# Designing a minibinder for a Conexibacter XRE family regulator

The target is an XRE family transcriptional regulator from Conexibacter, possibly just one domain of it.

Target sequence: MRVRRARRQPIGPTYITFGRTIRELRVRRGLSQEQLGLHGGLHRNYVASIERGEINPTLRTMLRLQRGLDFPLSEIVLLFDQRRDEGDRP

Starting binder sequence: MSRRERLRELHRLQERLAEEGEETGKLTDEVDKAFVAWMEFVVEVVEREMKNGIEEENEEENEEIDRMLEEMIENAERILRRIQQ

This is the structural model for those sequences.
Amino acid sequence: MRVRRARRQPIGPTYITFGRTIRELRVRRGLSQEQLGLHGGLHRNYVASIERGEINPTLRTMLRLQRGLDFPLSEIVLLFDQRRDEGDRP
Amino acid sequence: MSRRERLRELHRLQERLAEEGEETGKLTDEVDKAFVAWMEFVVEVVEREMKNGIEEENEEENEEIDRMLEEMIENAERILRRIQQ
Repeated sequence: MRVRRARRQPIGPTYITFGRTIRELRVRRGLSQEQLGLHGGLHRNYVASIERGEINPTLRTMLRLQRGLDFPLSEIVLLFDQRRDEGDRP
Repeated sequence: MSRRERLRELHRLQERLAEEGEETGKLTDEVDKAFVAWMEFVVEVVEREMKNGIEEENEEENEEIDRMLEEMIENAERILRRIQQ
């Protein structure tokens, strides 16, 4: 049996990269995790979990990140792909 | 099954993929590719919703979106079965 609280771990490398991408964009915007959450309708703790790669974001969460960052989702994903490619080297 | 129900099912399957892939170390590349494919799908849907917010909803585009969701669900289920073998 697994308790969700006991598994506060990053999901995997790709999710870690996505979380880092969100953190990068948030910092570029001068936003705290709380401010991003307020703007996008996400709890601050959930934003922190996303940034640590612990969350598999839903479509709704992705839309809220776009709103909170005030940054097009296509551009968020583009930056994520660029960061993933940099980390994909053997 | 409605689109919302398919989205919930895909998200549930993706969580299981992530958990099982991490716990077993199996098929990690396929799990990562599934997440990337989902990210690209989300971009496509969001961009179509922005465009359709100006114009009427297109039935052909809706059928395509639903097909893409079904394919991702089937792929996630296939990966899960392979991990669990």

All structures and binding outcomes here come from computation, and none has been measured.

## 1. E15->F, E23->V and V43->R

Consider the binder replacements E15->F, E23->V and V43->R, which are predicted to leave binding about the same. In the binder's first helix, position 15 trades the target's N56 for its R4, while position 23 has no lasting contact either way. In the second helix, V43 rests on the target's L73, S74 and V77. Arginine keeps S74 and V77 and reaches L78 instead of L73, so its long aliphatic stem may stand in for valine. The starting binder remains the best design so far.

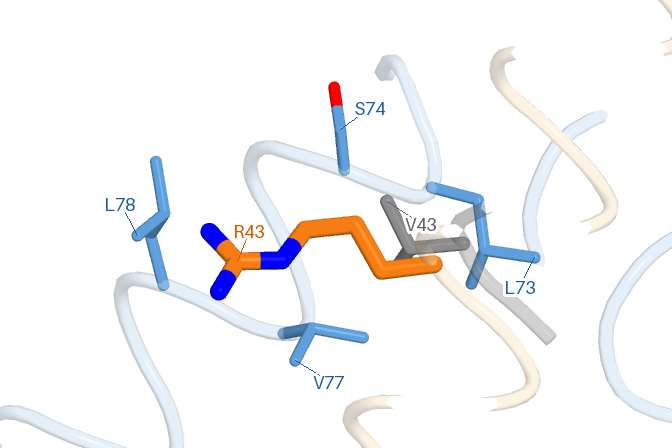
V43->R near the target's L73, S74, V77 and L78, with the old side chain gray, the new one orange and target residues blue. Throughout, dashed lines are the polar contacts of just the one model drawn; some don't hold up in repeat predictions, and the text doesn't count them.

## 2. E15->Q

Introducing E15->Q into the binder increases its predicted affinity. Glutamate lies against the target's N56, whereas glutamine only grazes N56 and I11. Nearby, the binder's H11 gains hydrogen bonds to N56 and its Q14 loses its own. Removing the charge may let this polar cluster settle more favorably. The mutant becomes the best design so far.

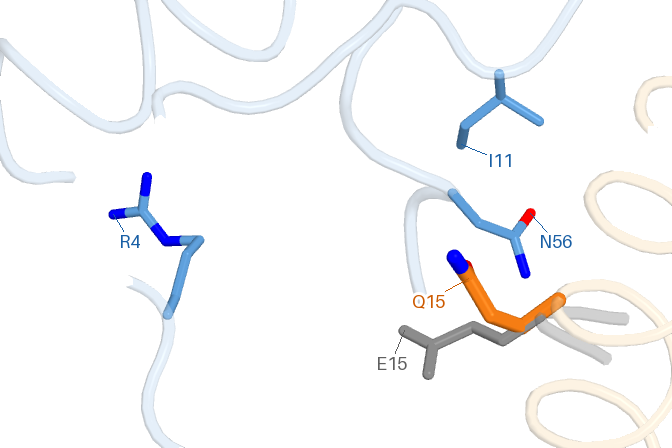
E15->Q with the target's R4, I11 and N56.

## 3. H11->I and Q15->R

The H11->I, Q15->R form of the binder is expected to grip the target far less tightly. No reliable bound structure emerges. The binder's H11 normally hydrogen-bonds to the target's N56 and leans on T58, and an isoleucine side chain cannot form such bonds. Arginine also adds length and charge beside that loop. Either could be responsible, and neither is kept.

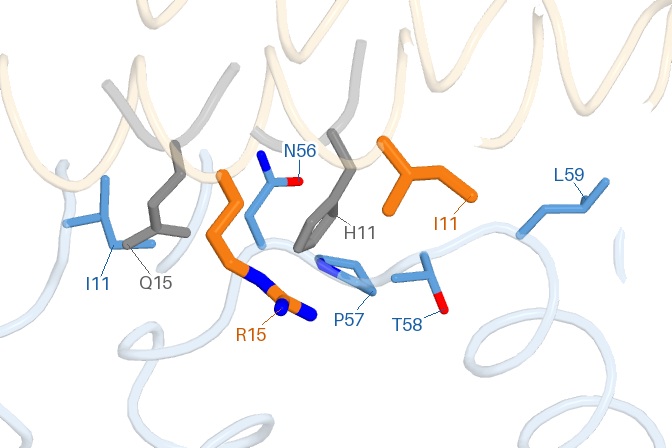
H11->I and Q15->R with the target's I11, N56, P57, T58 and L59.

## 4. D32->K

The D32->K mutant is one to drop, with far worse predicted binding. D32, in the binder's second helix, sits against the target's T14 and hydrogen-bonds to it. With lysine, the binder cannot be placed with any certainty. This lone replacement suggests that a long, positive side chain is a poor substitute for the short hydrogen-bond acceptor.

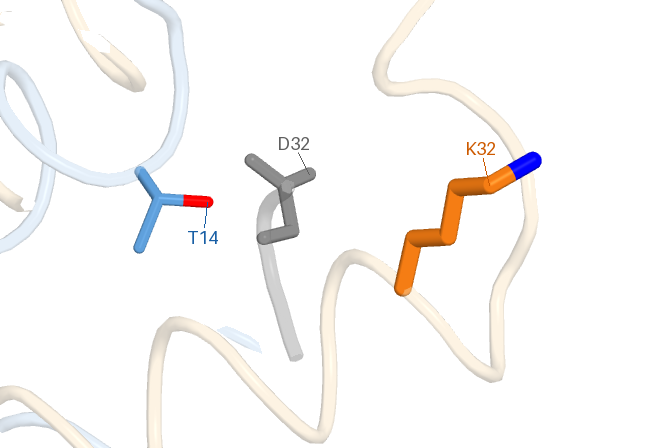
D32->K beside the target's T14, with the mutant laid onto the earlier design's pose.

## 5. A18->Y and E22->L

The mutant with A18->Y and E22->L binds the target worse, according to the prediction. In the binder's first helix, A18 fits against the target's I11 and Y15, while E22 brushes I11, G12 and P13. The mutant's placement is uncertain. Tyrosine may crowd a space suited to alanine, though leucine could contribute too. Both are discarded.

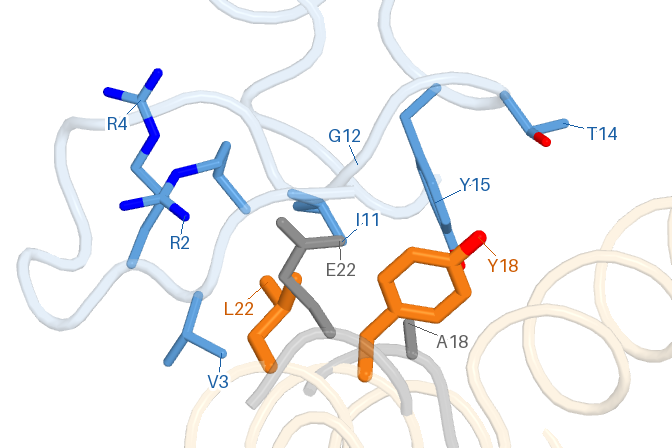
A18->Y and E22->L with the target's R2, V3, R4, I11, G12, T14 and Y15.

## 6. E22->D and D32->W

Consider E22->D with D32->W, a pair predicted to worsen binding greatly. There is no dependable model of the complex. Shortening the binder's E22 is a modest change at the interface edge. Tryptophan is the likelier problem, since it puts a bulky ring where aspartate hydrogen-bonds to the target's T14. The mutant is set aside.

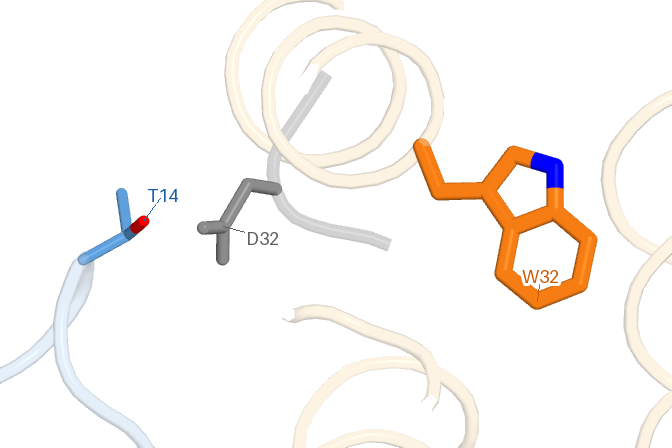
D32->W beside the target's T14, with the mutant laid onto the earlier design's pose.

## 7. V31->R and E70->D

Introducing V31->R and E70->D greatly increases the binder's predicted affinity. V31, in the second helix, has no stable contact with the target. Arginine reaches the target's I11, lying against it and hydrogen-bonding to its backbone. Position 70, in the binder's third helix, stays out of the interface, so arginine is the likelier source of the gain, although it is not tested alone.

The bonding around the target's N56 also rearranges, with the binder's Q15 gaining a hydrogen bond and H11 giving up some of its own. Both replacements enter the best design so far.

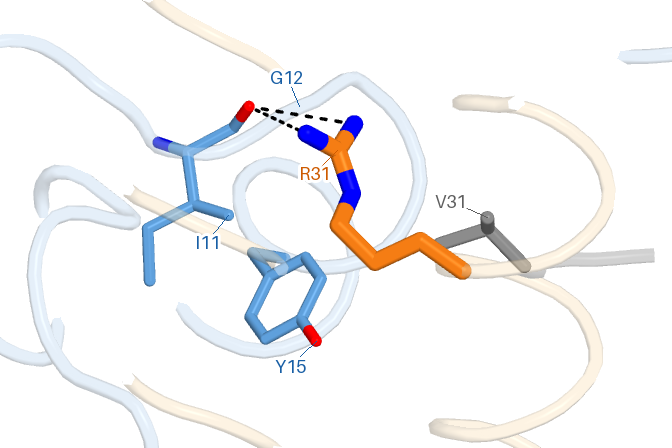
V31->R with the target's I11, G12 and Y15.

## 8. R16->E, E40->H and E47->D

The R16->E, E40->H, E47->D form is predicted to grip the target about as tightly. The binder's E40 sits close to the target's D81, pairing like charges. Histidine removes that pairing, touches D81 and hydrogen-bonds to it. Position 16 stays clear of the target, and position 47 still only skims its S74. The binder's V42 loses the target's L73, which might offset the better local chemistry. Nothing is carried forward.

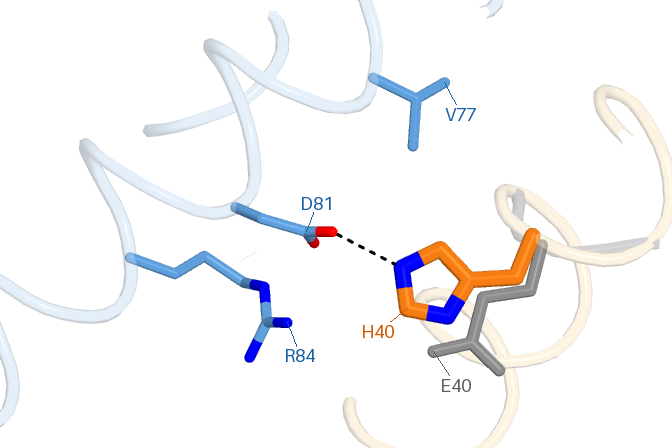
E40->H with the target's V77, D81 and R84.

## 9. E40->H and E64->R

The mutant with E40->H and E64->R offers no predicted gain or loss. Histidine again hydrogen-bonds to the target's D81, while position 64 in the third helix remains out of contact. The binder's W38 exchanges its hydrogen bond to the target's P57 backbone for packing against P57 and M62, and V42 again loses the target's L73. Relieving the repulsion is not enough here, and the best design so far stands.

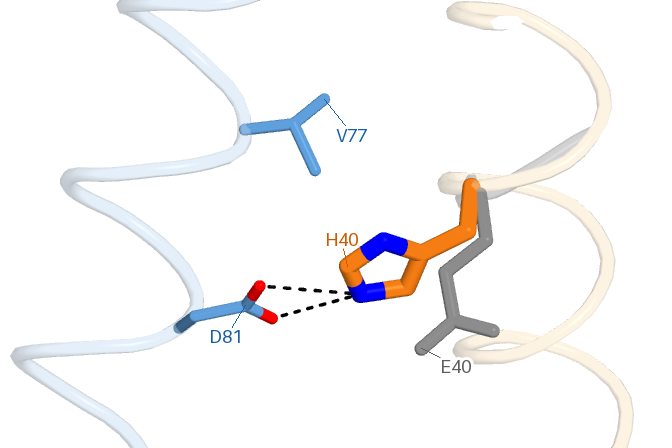
E40->H with the target's V77 and D81.

## 10. M39->I and V43->A

The mutant with M39->I and V43->A binds about equally well in the prediction. The binder's M39 normally nestles among the target's F18, M62, V77 and F80, with V43 covering L73, S74 and V77. The mutant docks differently, and neither new side chain holds a contact. The contacts do not explain the unchanged outcome, which says little about tolerance in the original arrangement. Neither replacement is adopted.

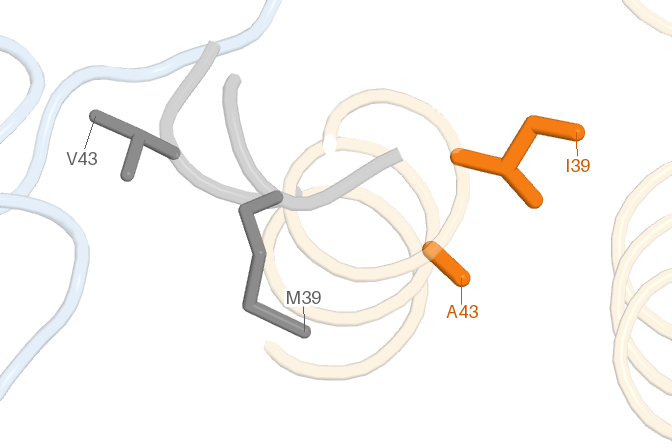
M39->I and V43->A, with the old binder laid onto the new pose and no target residue close enough to draw.

## 11. L7->I, Q14->N and E40->H

Consider L7->I, Q14->N and E40->H, which together are predicted to improve binding. In the first helix, isoleucine preserves leucine's contact with the target's L59. The shorter asparagine withdraws from the target's N56, and the binder's H11 regains a hydrogen bond there as Q15 loses one. H40 bonds to the target's D81 and rests against V77, while the binder's R31 adds contact with the target's Y15.

Since E40->H brings no net gain in mutants 8 and 9, the first-helix replacements may matter, alone or in combination with it. All three join the best design so far.

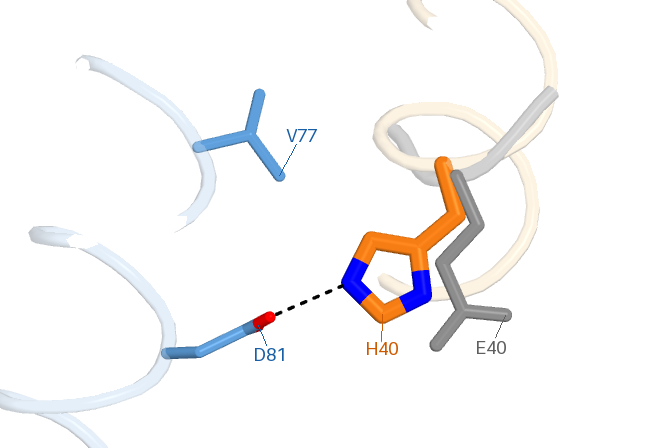
E40->H with the target's V77 and D81.

## 12. R4->L, R31->E and F35->Y

Introducing R4->L, R31->E and F35->Y sharply decreases predicted affinity. The binder's R4 only brushes the target's L59, but its F35 is enclosed by the target's T14, Y15, F18, P57 and F80. Tyrosine's hydroxyl may fit poorly in that largely nonpolar pocket, and glutamate cannot donate R31's hydrogen bond to the target's I11 backbone. The binder relocates, with none of the new residues engaged, and the mutant is dropped.

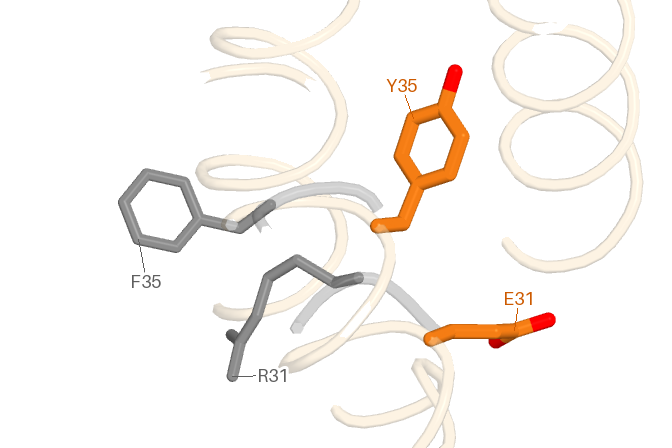
F35->Y and R31->E, with the old binder laid onto the new pose and no target residue near enough to show.

## 13. H11->S and A18->L

The H11->S, A18->L form is expected to grip the target far less tightly. Serine loses histidine's contacts with the target's N56, P57 and T58, probably because it is too short. Leucine still touches the target's I11, but the binder shifts, and its R31, W38 and M39 lose the target's Y15, T58 and F80, respectively. A missing anchor, added bulk or both could explain this. Neither replacement stays.

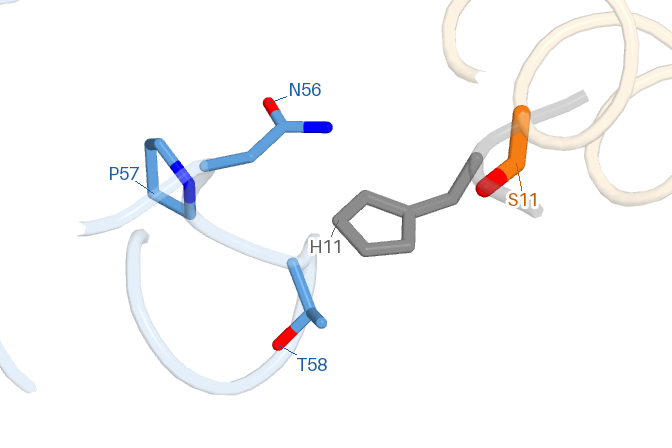
H11->S with the target's N56, P57 and T58.

## 14. R31->E and V46->I

The mutant with R31->E and V46->I is a discard, predicted to bind far worse. The binder adopts another orientation, and glutamate holds none of arginine's contacts with the target's I11 and Y15. Position 46 moves from the target's L63 and L73 to L59. R31->E is shared with mutant 12, which casts suspicion on it without clearing the larger isoleucine.

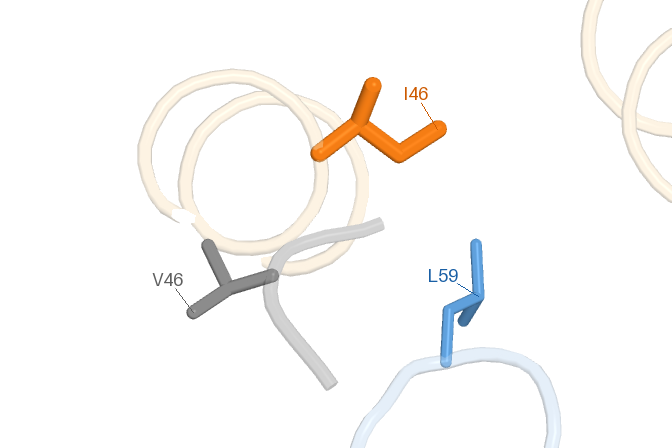
V46->I near the target's L59, with the old binder laid onto the new pose.

## 15. R31->H and D32->L

The mutant with R31->H and D32->L binds far worse, by prediction. It sits differently on the target, with neither position in lasting contact. Histidine may lack the reach for the target's I11 backbone, and leucine's side chain cannot hydrogen-bond to its T14. Losing these neighboring anchors together plausibly releases this end of the second helix. The binder keeps R31 and D32.

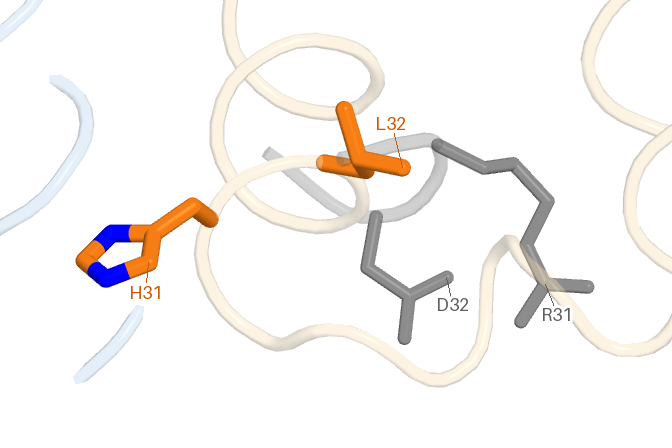
R31->H and D32->L, with the old binder laid onto the new pose and no target residue within drawing range.

## 16. D32->E

Consider D32->E, which is predicted to worsen binding. Glutamate keeps the negative charge and adds just one methylene, yet it loses the target's T14 and the binder docks another way. The loss is milder than with lysine, but it suggests that length matters here as well as charge. Aspartate stays.

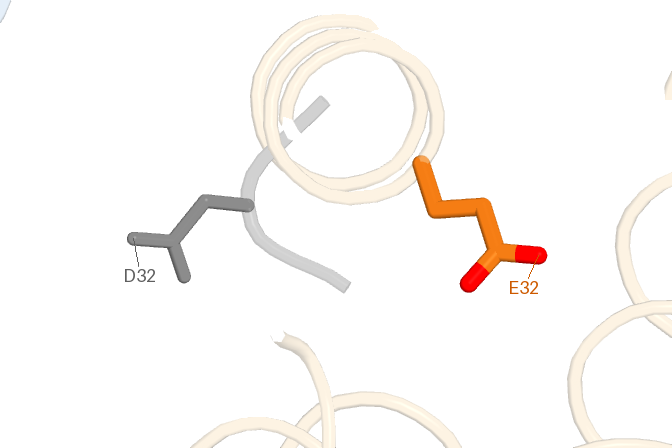
D32->E, with the old binder laid onto the new pose and no target residue close enough to draw.

## 17. R31->K, V43->I and V45->A

Introducing R31->K, V43->I and V45->A greatly decreases predicted affinity. In an altered binding arrangement, lysine meets the target's L78 instead of I11 and Y15, and isoleucine loses valine's patch around the target's V77. Position 45 touches the target only lightly, before and after. Positive charge may not substitute for arginine's flat hydrogen-bonding group, though the other replacements could also be responsible. None is retained.

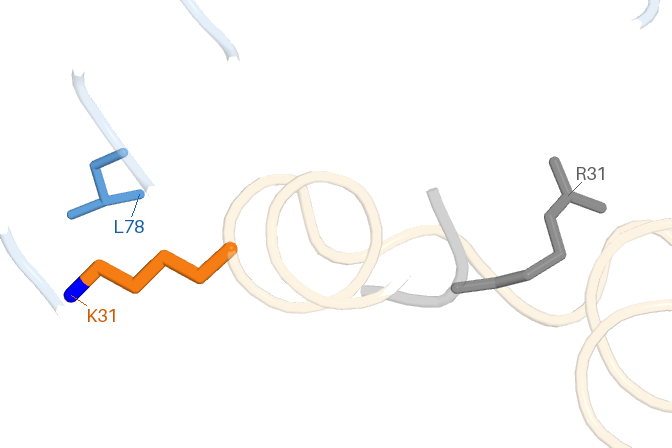
R31->K near the target's L78, with the old binder laid onto the new pose.

## 18. W38->R

The W38->R form is predicted to grip the target far less tightly. W38, midway along the binder's second helix, lies against the target's T58 and L59 and hydrogen-bonds to its P57 backbone. With arginine, no trustworthy placement is found. Arginine can also donate hydrogen bonds, so the broad, rigid, uncharged indole ring is probably what this site needs. Tryptophan is kept.

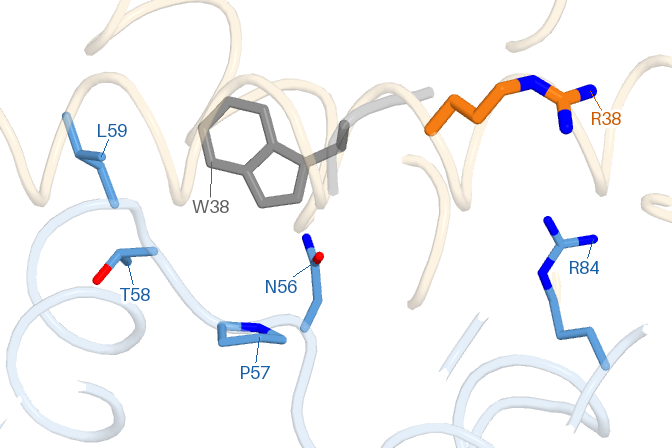
W38->R with the target's N56, P57, T58, L59 and R84, with the mutant laid onto the earlier design's pose.

## 19. D32->F, V36->Y and E47->L

The mutant with D32->F, V36->Y and E47->L is one to drop, with far worse predicted binding. The binder moves, and none of these positions engages the target. Phenylalanine removes the hydrogen bond to the target's T14, while tyrosine may overfill valine's place against its F80 and R84. The binder's E47 has only a faint contact with the target's S74 to lose. The result agrees with the other replacements of D32 without isolating a cause.

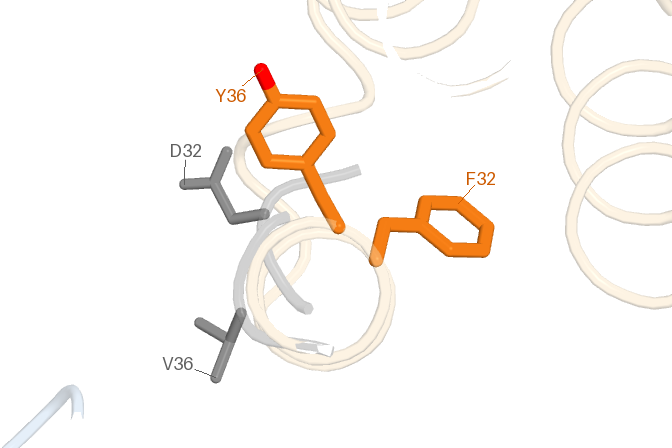
D32->F and V36->Y, with the old binder laid onto the new pose and no target residue near enough to show.

## What the predictions favor

The best design overall is mutant 11, which carries L7->I, Q14->N, E15->Q, V31->R, E40->H and E70->D. It is predicted to bind far better than the starting binder, and its interface is modelled with confidence.

Final binder sequence: MSRRERIRELHRLNQRLAEEGEETGKLTDERDKAFVAWMHFVVEVVEREMKNGIEEENEEENEEIDRMLDEMIENAERILRRIQQ

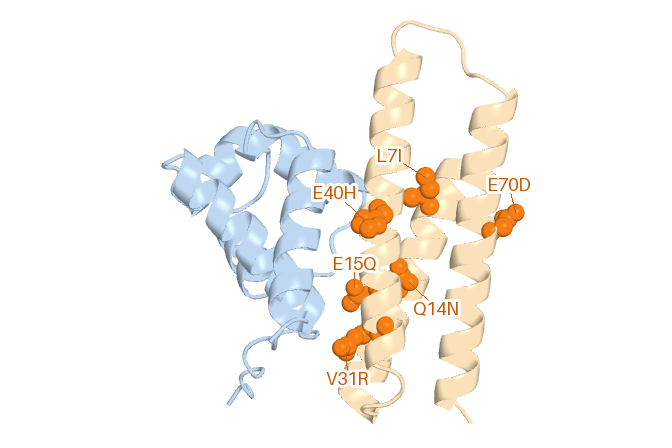
The whole final complex, with the target pale blue, the binder pale orange and side chains that differ from the start as orange spheres.

The predictions favor a nonpolar stripe along the binder's second helix. Aromatic F35 sits among the target's Y15, F18, P57 and F80, and W38 covers its T58 and L59 while bonding to the P57 backbone. Flexible M39 reaches the target's F18, M62, V77 and F80. Compact valines at binder positions 36, 42, 43 and 46 complete the stripe, although position 43 shows some tolerance.

Around it, the predictions favor precisely sized polar residues: binder H11 for the target's N56 loop, R31 for its I11 backbone and D32 for its T14. Neutral glutamine is preferred to glutamate at binder position 15. Histidine at 40 suits the target's D81, though it shows no benefit by itself.

The clearest things to avoid are replacing the binder's D32, even with glutamate, and putting arginine in place of W38. Every mutant that replaces H11 or R31, or enlarges A18, is also predicted to bind worse, but always alongside other replacements, so those warnings are less certain.